The target is 2-hydroxymuconic semialdehyde hydrolase from Pseudomonadota.

Target sequence: MPLFEDLEFSIDGHRVAYIEGGKGYPLLMIHGSGPGASTLGNWSRVLGPLSERYHVHAMDLIGFGKSDRKKSEPFFDLDLWIRQCKAMLAKIPGEKVGIIAHSISASLALQVAASESRVGQVLTTGAMGAKFTVNEGTVACWTFPETRADLKKAIGFLINDKSLIDDAYLDARVKVLHEDPTYKDYFSRMFAGDRQRYADQAIIDPSVLARIKCPVTMLHGRVDEPFPPATTLKLADHIPQADVVLLANCSHSVALERTDALLSAAHTLFPQPQ

Starting minibinder sequence: MVDRPDPADLPGLEVRLSDDVVLVPNGADPDYVTVQRTDGRRALTLPRLADDDEAAWALVARALDRLRR

Co-folded model of the target and the binder:
């Protein structure tokens, strides 16, 4: 049963919140960017099981969860988030560190893996980082939901099995979104304007991808409309050691809908304790 | 010994577990709680387990014991 230490560090004047638990091969876990996204919201079903085998570190990106928000725009800031990933990596002990990264954070993790020899493996879910055309689902994911009905619709793009979107789940997400009344304005300014701009900023040059030397396993839901599976396939074409698994009956929320597949991939990809 | 609070009340309330340790809502996710020292030095995050079960209380007791060391 998991107990996680609540910890923090600073990078560029911003406090980063993270949790740490378990023993074994060190992992860094990085959540996605939907409204109210956080370590706990993204990784809730896998944190416990992973901490039984691994030394888990899971951080909130600047602008999300318990981490600081930027004081001035742009609030969508990939360069800062890459520096945040590198700073967190430097705090994690051990010769090598495995990374688990969802959605936009897959772009962060792959770029870090291309430059940091301490990245031992990367496991992605619902990756961004190659060209795709933003659609209704993408826009919904990057729009603060004004009502419970708007929230249900947005989650419906992210989760294929609608039975997972019950009243208890929705009530919990509503609480997260409204706990801090200033969050709506911050999130809306992070993704202001044409959402295609943010998808395009996450694109990784193929020459950067080609420098990734570590093993990579990429999981993607087959029915992920907001962030199409073709994006993962395009990334893998340029990564020498990438394996791809397209998951049946799964949309964007891989850790939630296919917890089994994520845990199995992690157990294969990351070293076991002796 | 600490009196056992109702697990259903944990997300919304601060519960004193000892002179030095409180249980509070996590603040980031209602399916989690935080057990923290009142002096602000350490905090632990743990899942909110099923109501009225011994596993939930065993986990809280482990958190309390860890924070007292």
């Amino acid at each position: 049963m998991p107990l996680f230490e609540d910890l923090e560090f600073s990078i560029d004047g911003h406090r980063v919140a993270y949790i740490e638990g378990g023993k074994g091969y060190p992992l860094l876990m990085i959540h996605g960017s939907g409204p109210g996204a956080s370590t706990l919201g993204n990784w809730s079903r896998v944190l416990g099981p992973l901490s039984e085998r691994y030394h888990v570190h899971a951080m909130d990106l600047i602008g999300f969860g318990k981490s600081d928000r930027k004081k001035s725009e742009p609030f969508f800031d990939l360069d800062l988030w890459i520096r945040q990933c590198k700073a967190m990596l430097a705090k994690i002990p051990g010769e090598k560190v495995g990374i688990i990264a969802h959605s936009i954070s897959a772009s962060l993790a792959l770029q870090v893996a291309a430059s940091e020899s301490r990245v031992g493996q990367v496991l992605t879910t619902g990756a961004m980082g190659a060209k795709f055309t933003v659609n209704e689902g993408t826009v919904a994911c990057w729009t603060f939901p004004e009502t419970r009905a708007d929230l249900k619709k947005a989650i419906g793009f992210l989760i294929n099995d609608k039975s997972l979107i019950d009243d208890a789940y929705l009530d919990a997400r509503v609480k997260v979104l409204h706990e801090d009344p200033t969050y709506k304005d911050y999130f809306s300014r992070m993704f202001a304007g044409d959402r295609q701009r943010y998808a395009d900023q996450a694109i990784i040059d193929p020459s950067v991808l080609a420098r990734i030397k570590c093993p990579v396993t990429m999981l993607h839901g087959r029915v992920d409309e907001p962030f199409p599976p073709a994006t993962t396939l395009k990334l893998a074409d340029h990564i020498p050691q990438a394996d791809v698994v397209l998951l049946a009956n799964c949309s964007h929320s891989v850790a939630l809908e296919r917890t089994d597949a994520l845990l199995s991939a992690a157990h294969t990809l990351f070293p076991q304790p002796q | 010994m600490v009196d056992r609070p109702d697990p259903a009340d944990l997300p919304g309330l601060e519960v004193r577990l000892s002179d030095d340790v409180v249980l509070v809502p996590n603040g980031a996710d209602p399916d989690y709680v935080t057990v923290q020292r009142t002096d602000g030095r350490r905090a632990l995050t743990l899942p909110r387990l099923a109501d009225d079960d011994e596993a939930a209380w065993a986990l809280v007791a482990r958190a309390l014991d860890r924070l007292r060391r």

Every structure and binding outcome described here is computed, not measured.

If N26D and R66Y are introduced into the starting binder, binding is predicted to weaken greatly. In the starting design, binder loop residue N26 only grazes target L40 and K66, while R66, in the binder's helix, forms a salt bridge with target E5. The candidate cannot be placed reliably on the target, so its new contacts are unknown. Tyrosine cannot supply the positive charge that pairs with E5, but the added acid at position 26 could also be responsible. The starting binder remains the working design.

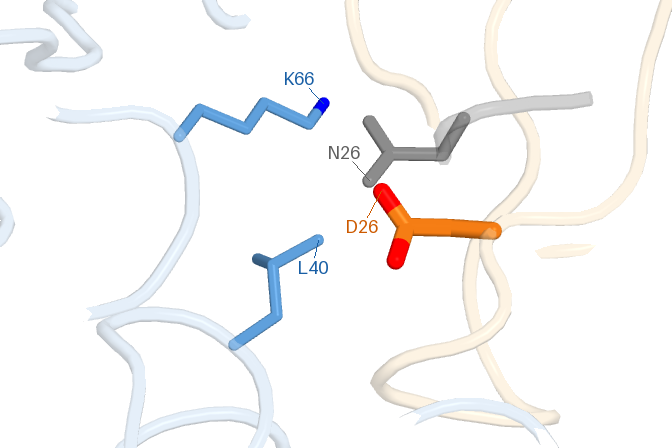
Close-up of N26D near target L40 and K66, with the old side chain in gray, the new one in orange and target residues in blue. Each close-up shows one of several predicted models, with close polar atoms joined by dashes; the text goes by what most predictions agree on, which may be fewer bonds.

Following Y32D and L49N, the modelled complex is far less stable. Y32, on the binder's third strand, packs against target helix residues L40 and S44 and hydrogen-bonds to the S44 backbone; binder loop residue L49 has no consistent target contact. No dependable binding mode emerges. Replacing an aromatic ring with a short, charged side chain beside a leucine is the more obvious liability, although L49N could affect the binder's fold. Neither edit is kept.

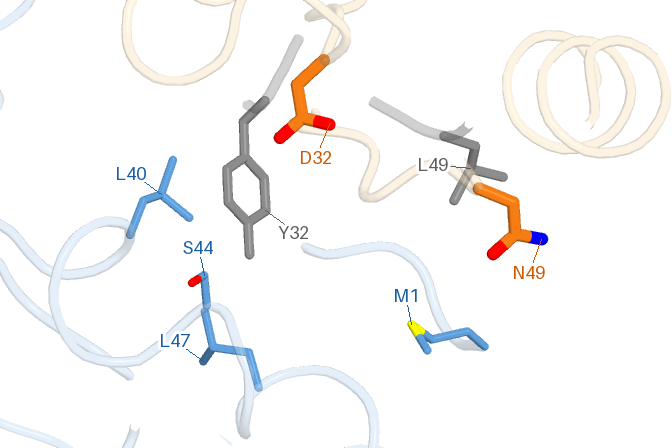
Close-up of Y32D and L49N with target M1, L40, S44 and L47.

Under Y32L and R42P, the interface is expected to become much weaker. R42, on the binder's fourth strand, normally forms a salt bridge with target E5. Proline removes that charge and is poorly suited to a strand, while leucine at position 32 stays hydrophobic but lacks tyrosine's reach and hydroxyl. Either change could explain why the candidate finds no well-defined position on the target, and both are dropped.

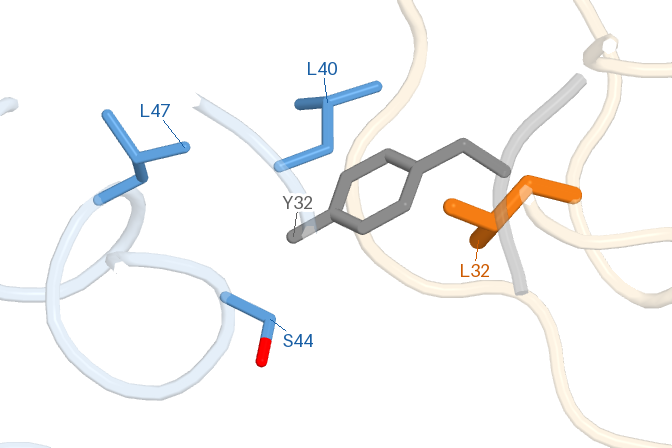
Close-up of Y32L, laid onto the earlier design's pose, with target L40, S44 and L47.

Carrying L44F, the binder is essentially unchanged in predicted binding relative to the working design. L44, on the binder's fourth strand, packs against target E5, and the larger phenylalanine extends this contact to target L3 and F4. There is evidently room for a ring, but the wider contact brings no clear benefit here. The working design keeps leucine.

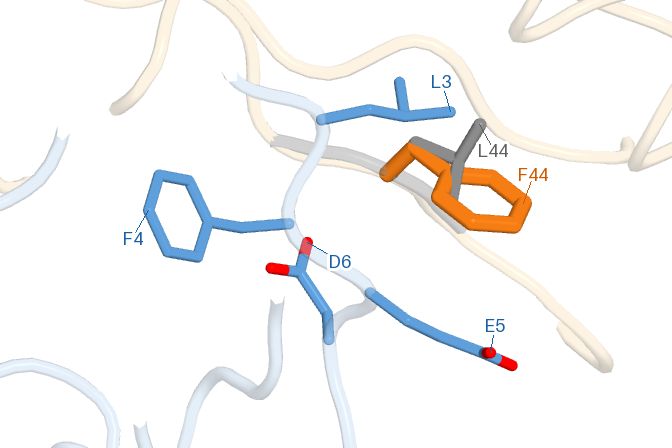
Close-up of L44F with target L3, F4, E5 and D6.

Introduced into the binder, N26D and R42A give a computed affinity that is severely compromised. Alanine cannot maintain the salt bridge from binder R42 to target E5, and aspartate changes the charge of a loop position lying near target L40 and K66. The candidate has no reliable placement and is discarded. Both edited positions have also featured in other failing pairs, so their effects cannot be separated.

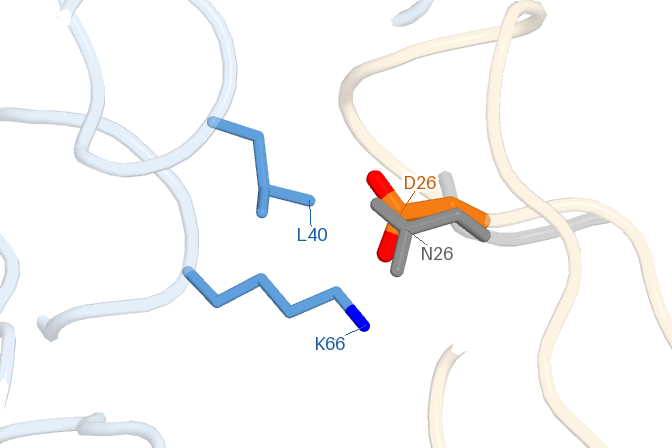
Close-up of N26D, laid onto the earlier design's pose, with target L40 and K66.

If R42L and A43P are introduced, binding is predicted to fall sharply. Binder A43 packs against target D6 and shares a backbone hydrogen bond with it, helping to pair the binder's fourth strand with a target strand. Proline has no amide hydrogen and restricts the backbone, so it may disrupt this pairing, while leucine at position 42 gives up the charge facing target E5. No convincing complex is obtained, and the working design stands.

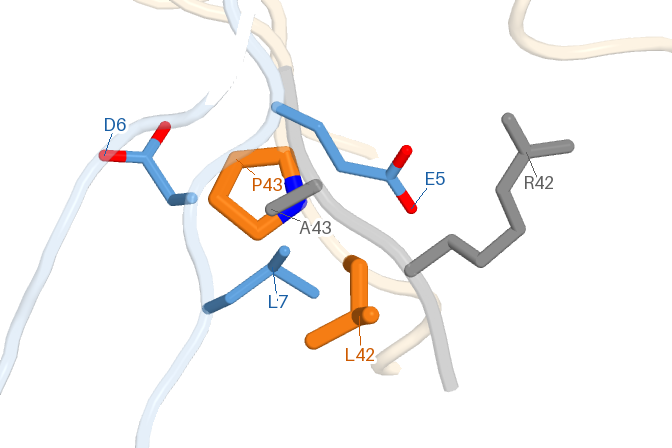
Close-up of R42L and A43P with target E5, D6 and L7.

Following G27R and T45L, the predicted complex is much less stable. Binder loop residue G27 only brushes target E179. Binder T45 is more central: it pairs backbone to backbone with target F4, hydrogen-bonds to target D6 and packs against target L40. Leucine lacks the hydroxyl and the strand-favoring branched shape of threonine, and arginine may crowd the loop despite the nearby acid. With no trustworthy pose, both explanations remain open. The edits are not retained.

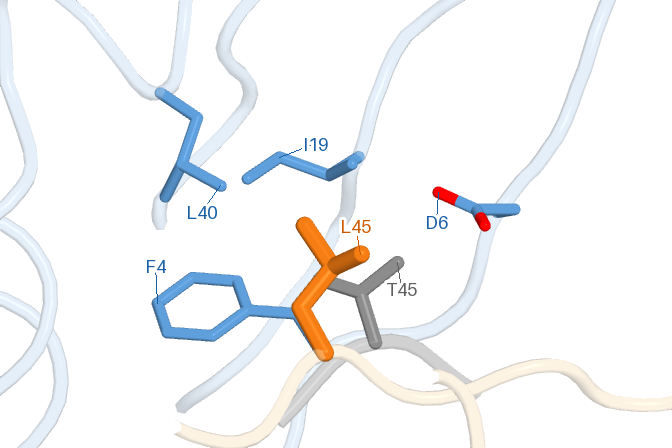
Close-up of T45L with target F4, D6, I19 and L40.

Under Y32L and L44F, the modelled interface becomes far weaker. The candidate again lacks a settled binding mode and is set aside. Because L44F alone is tolerated, Y32L is the likely cause. Hydrophobicity at binder position 32 thus appears insufficient: the tyrosine's ring against target L40 and S44, its hydrogen bond to the S44 backbone, or both seem to be needed.

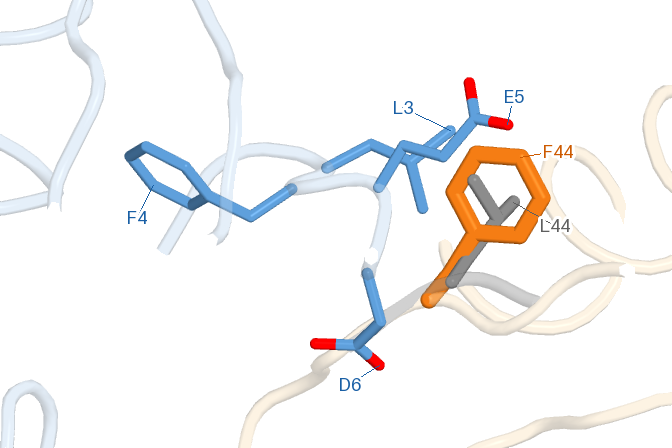
Close-up of L44F with target L3, F4, E5 and D6.

Carrying A43K, the binder is predicted to bind about as well as the working design. Lysine preserves both the backbone hydrogen bond and the packing that alanine makes with target D6, but forms no salt bridge with that acid. This suggests that position 43 contributes mainly through its backbone, which would also fit the failure of the candidate containing proline there. Alanine stays.

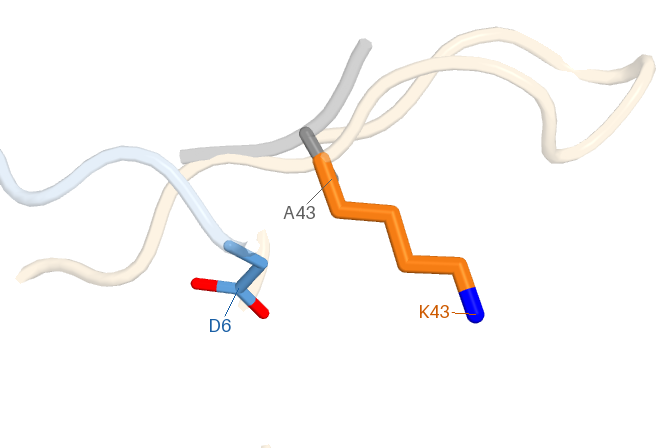
Close-up of A43K with target D6.

Introduced together, P30A and R42Y give a predicted affinity that is greatly reduced. Binder P30 rests against target helix residue A172 and probably stiffens its own loop, a role alanine would fill less well. Tyrosine at position 42 offers bulk but no charge for target E5. The candidate cannot be docked with confidence and is not kept. Proline, alanine, leucine and tyrosine at position 42 all accompany large losses, which points to a need for the arginine, although each comes with a second edit.

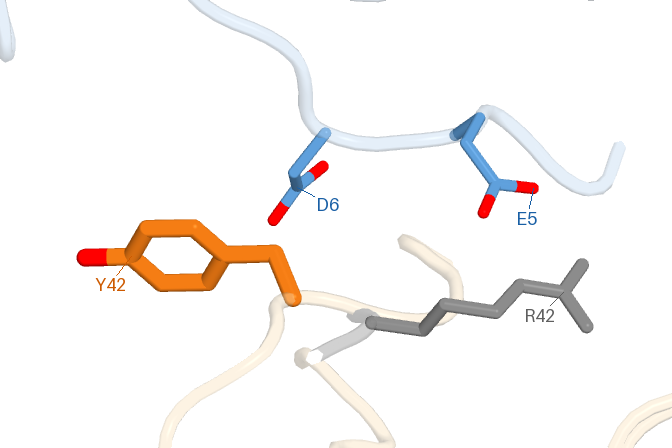
Close-up of R42Y, laid onto the earlier design's pose, with target E5 and D6.

If A28D is introduced, binding to the target is predicted to improve. Binder loop residue A28 makes only glancing contact with target S38 and V176. Aspartate packs against target S38 and L40 and forms a salt bridge with target K66, and binder N26 gains a hydrogen bond to the same lysine. The new carboxylate also lies close to target D60, a like charge, but the interactions with K66 apparently outweigh this repulsion. The candidate becomes the working design.

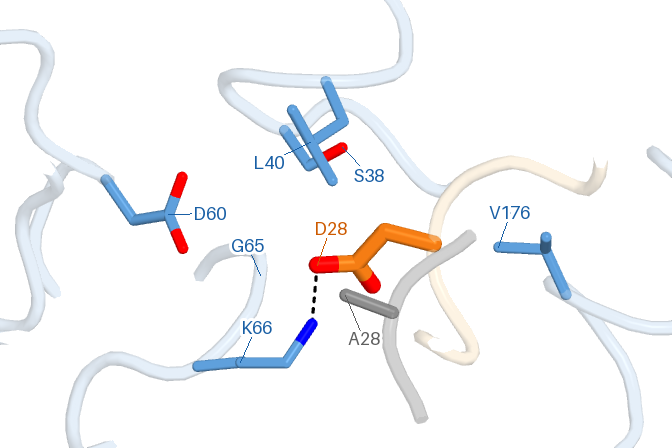
Close-up of A28D with target S38, L40, D60, G65, K66 and V176.

Following S18A and A55R, the modelled complex is more stable. Position 18, on the binder's first strand, has no consistent target contact as either serine or alanine. Position 55, in the binder's helix, goes from no regular contact to a marginal one with target M1. These contacts do not account for the gain, and neither edit can be credited alone. Both join A28D in the working design.

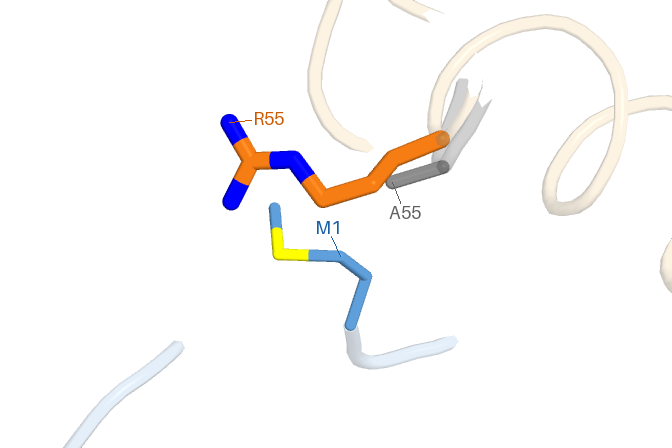
Close-up of A55R with target M1.

Under L44F and A56F, the interface is predicted to become stronger. Binder F44 again reaches target L3, F4 and E5, where leucine packs only against E5. Position 56, in the binder's helix, makes no steady target contact before or after. Elsewhere, binder R42 loses its packing on target E5, T45 loses a backbone hydrogen bond to target D6, and R62 loses its hydrogen bond to the target M1 backbone. Since L44F alone is neutral in the starting binder, the gain may come from A56F, perhaps through packing within the binder, or from the combination of edits now present. Both edits are carried forward.

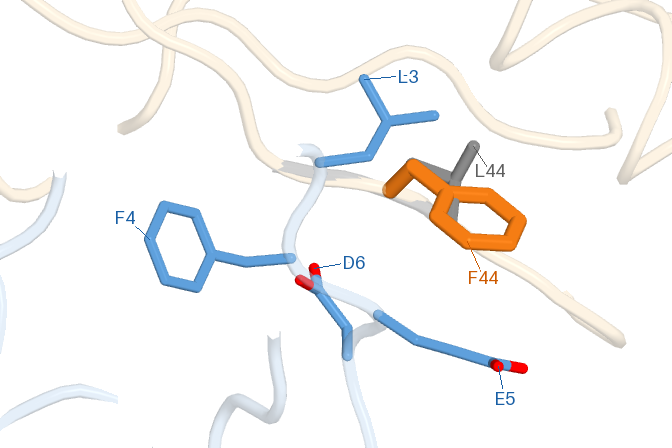
Close-up of L44F with target L3, F4, E5 and D6.

Carrying P25A, the binder matches the working design closely in computed binding. Neither proline nor alanine at this position, on the binder's second strand, keeps contact with the target. The proline's rigidity seems dispensable even though it directly precedes the loop that engages target K66. With no gain, the edit is not adopted.

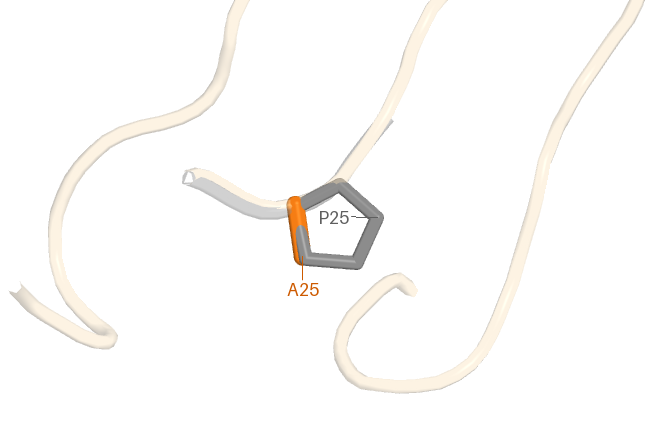
Close-up of P25A, with no target residue near enough to be drawn.

Introduced into the binder, V2A and L49I give a predicted affinity that is largely conserved. Both positions lie in binder loops and have no lasting target contact with either the old or the new side chains. Modest changes between nonpolar residues at such sites plausibly leave the interface undisturbed. The working design is unchanged.

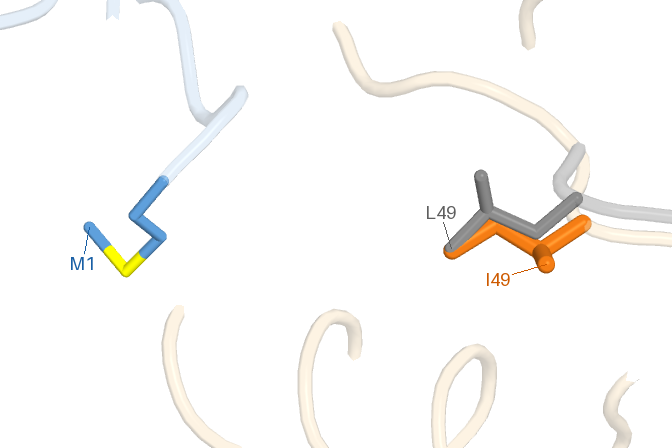
Close-up of L49I with target M1.

If G27A and L64E are introduced, binding is expected to stay about the same. Binder G27 skims target V176 and E179, whereas alanine packs against E179, and nearby binder D29 gains a hydrogen bond to target S44. Position 64, in the binder's helix, does not engage the target as either leucine or glutamate. The added contacts may be too minor to matter, or L64E may offset them. Neither edit is carried forward.

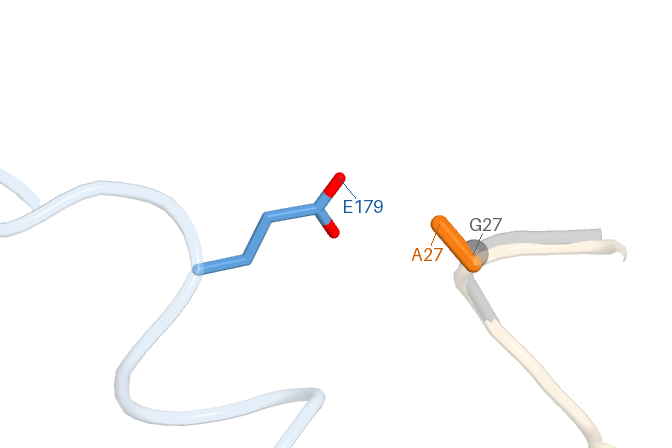
Close-up of G27A with target E179.

The best design overall carries S18A, A28D, L44F, A55R and A56F. It is predicted to bind far better than the starting binder, and its interface is modelled with confidence.

Final sequence: MVDRPDPADLPGLEVRLADDVVLVPNGDDPDYVTVQRTDGRRAFTLPRLADDDERFWALVARALDRLRR

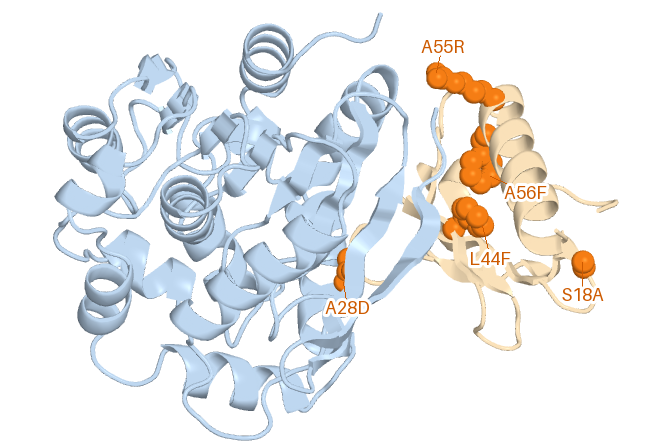
The whole final complex, with the target in pale blue, the binder in pale orange and the side chains that differ from the start as orange spheres.

The predictions favor a binder that pairs a strand with target residues F4 to D6. On that strand, they favor arginine at position 42 for target E5, a backbone free to hydrogen-bond at position 43 (alanine or lysine), and threonine at position 45 for target F4, D6 and L40. Position 44 accepts leucine or phenylalanine, the latter covering more of the target and appearing in the best design alongside F56. Binder L46, L59 and R62 pack around target L3, with L59 also covering target M1.

Beside the strand, the predictions favor tyrosine at binder position 32 against target L40 and S44, and aspartate at position 28 to pair with target K66. Binder N26 supports that pairing with its own hydrogen bond to K66, while D29 and P30 rest against target L40 and A172. Position 28 provides the only gain traceable to a single edit.

The changes to avoid are leucine or aspartate at position 32, uncharged residues at 42, proline in the pairing strand and, more tentatively, aspartate at 26 and leucine at 45. All were tested within pairs of edits, and only Y32L has a partner shown to be harmless alone. Wider contact or a nearby opposite charge does not by itself ensure better predicted binding.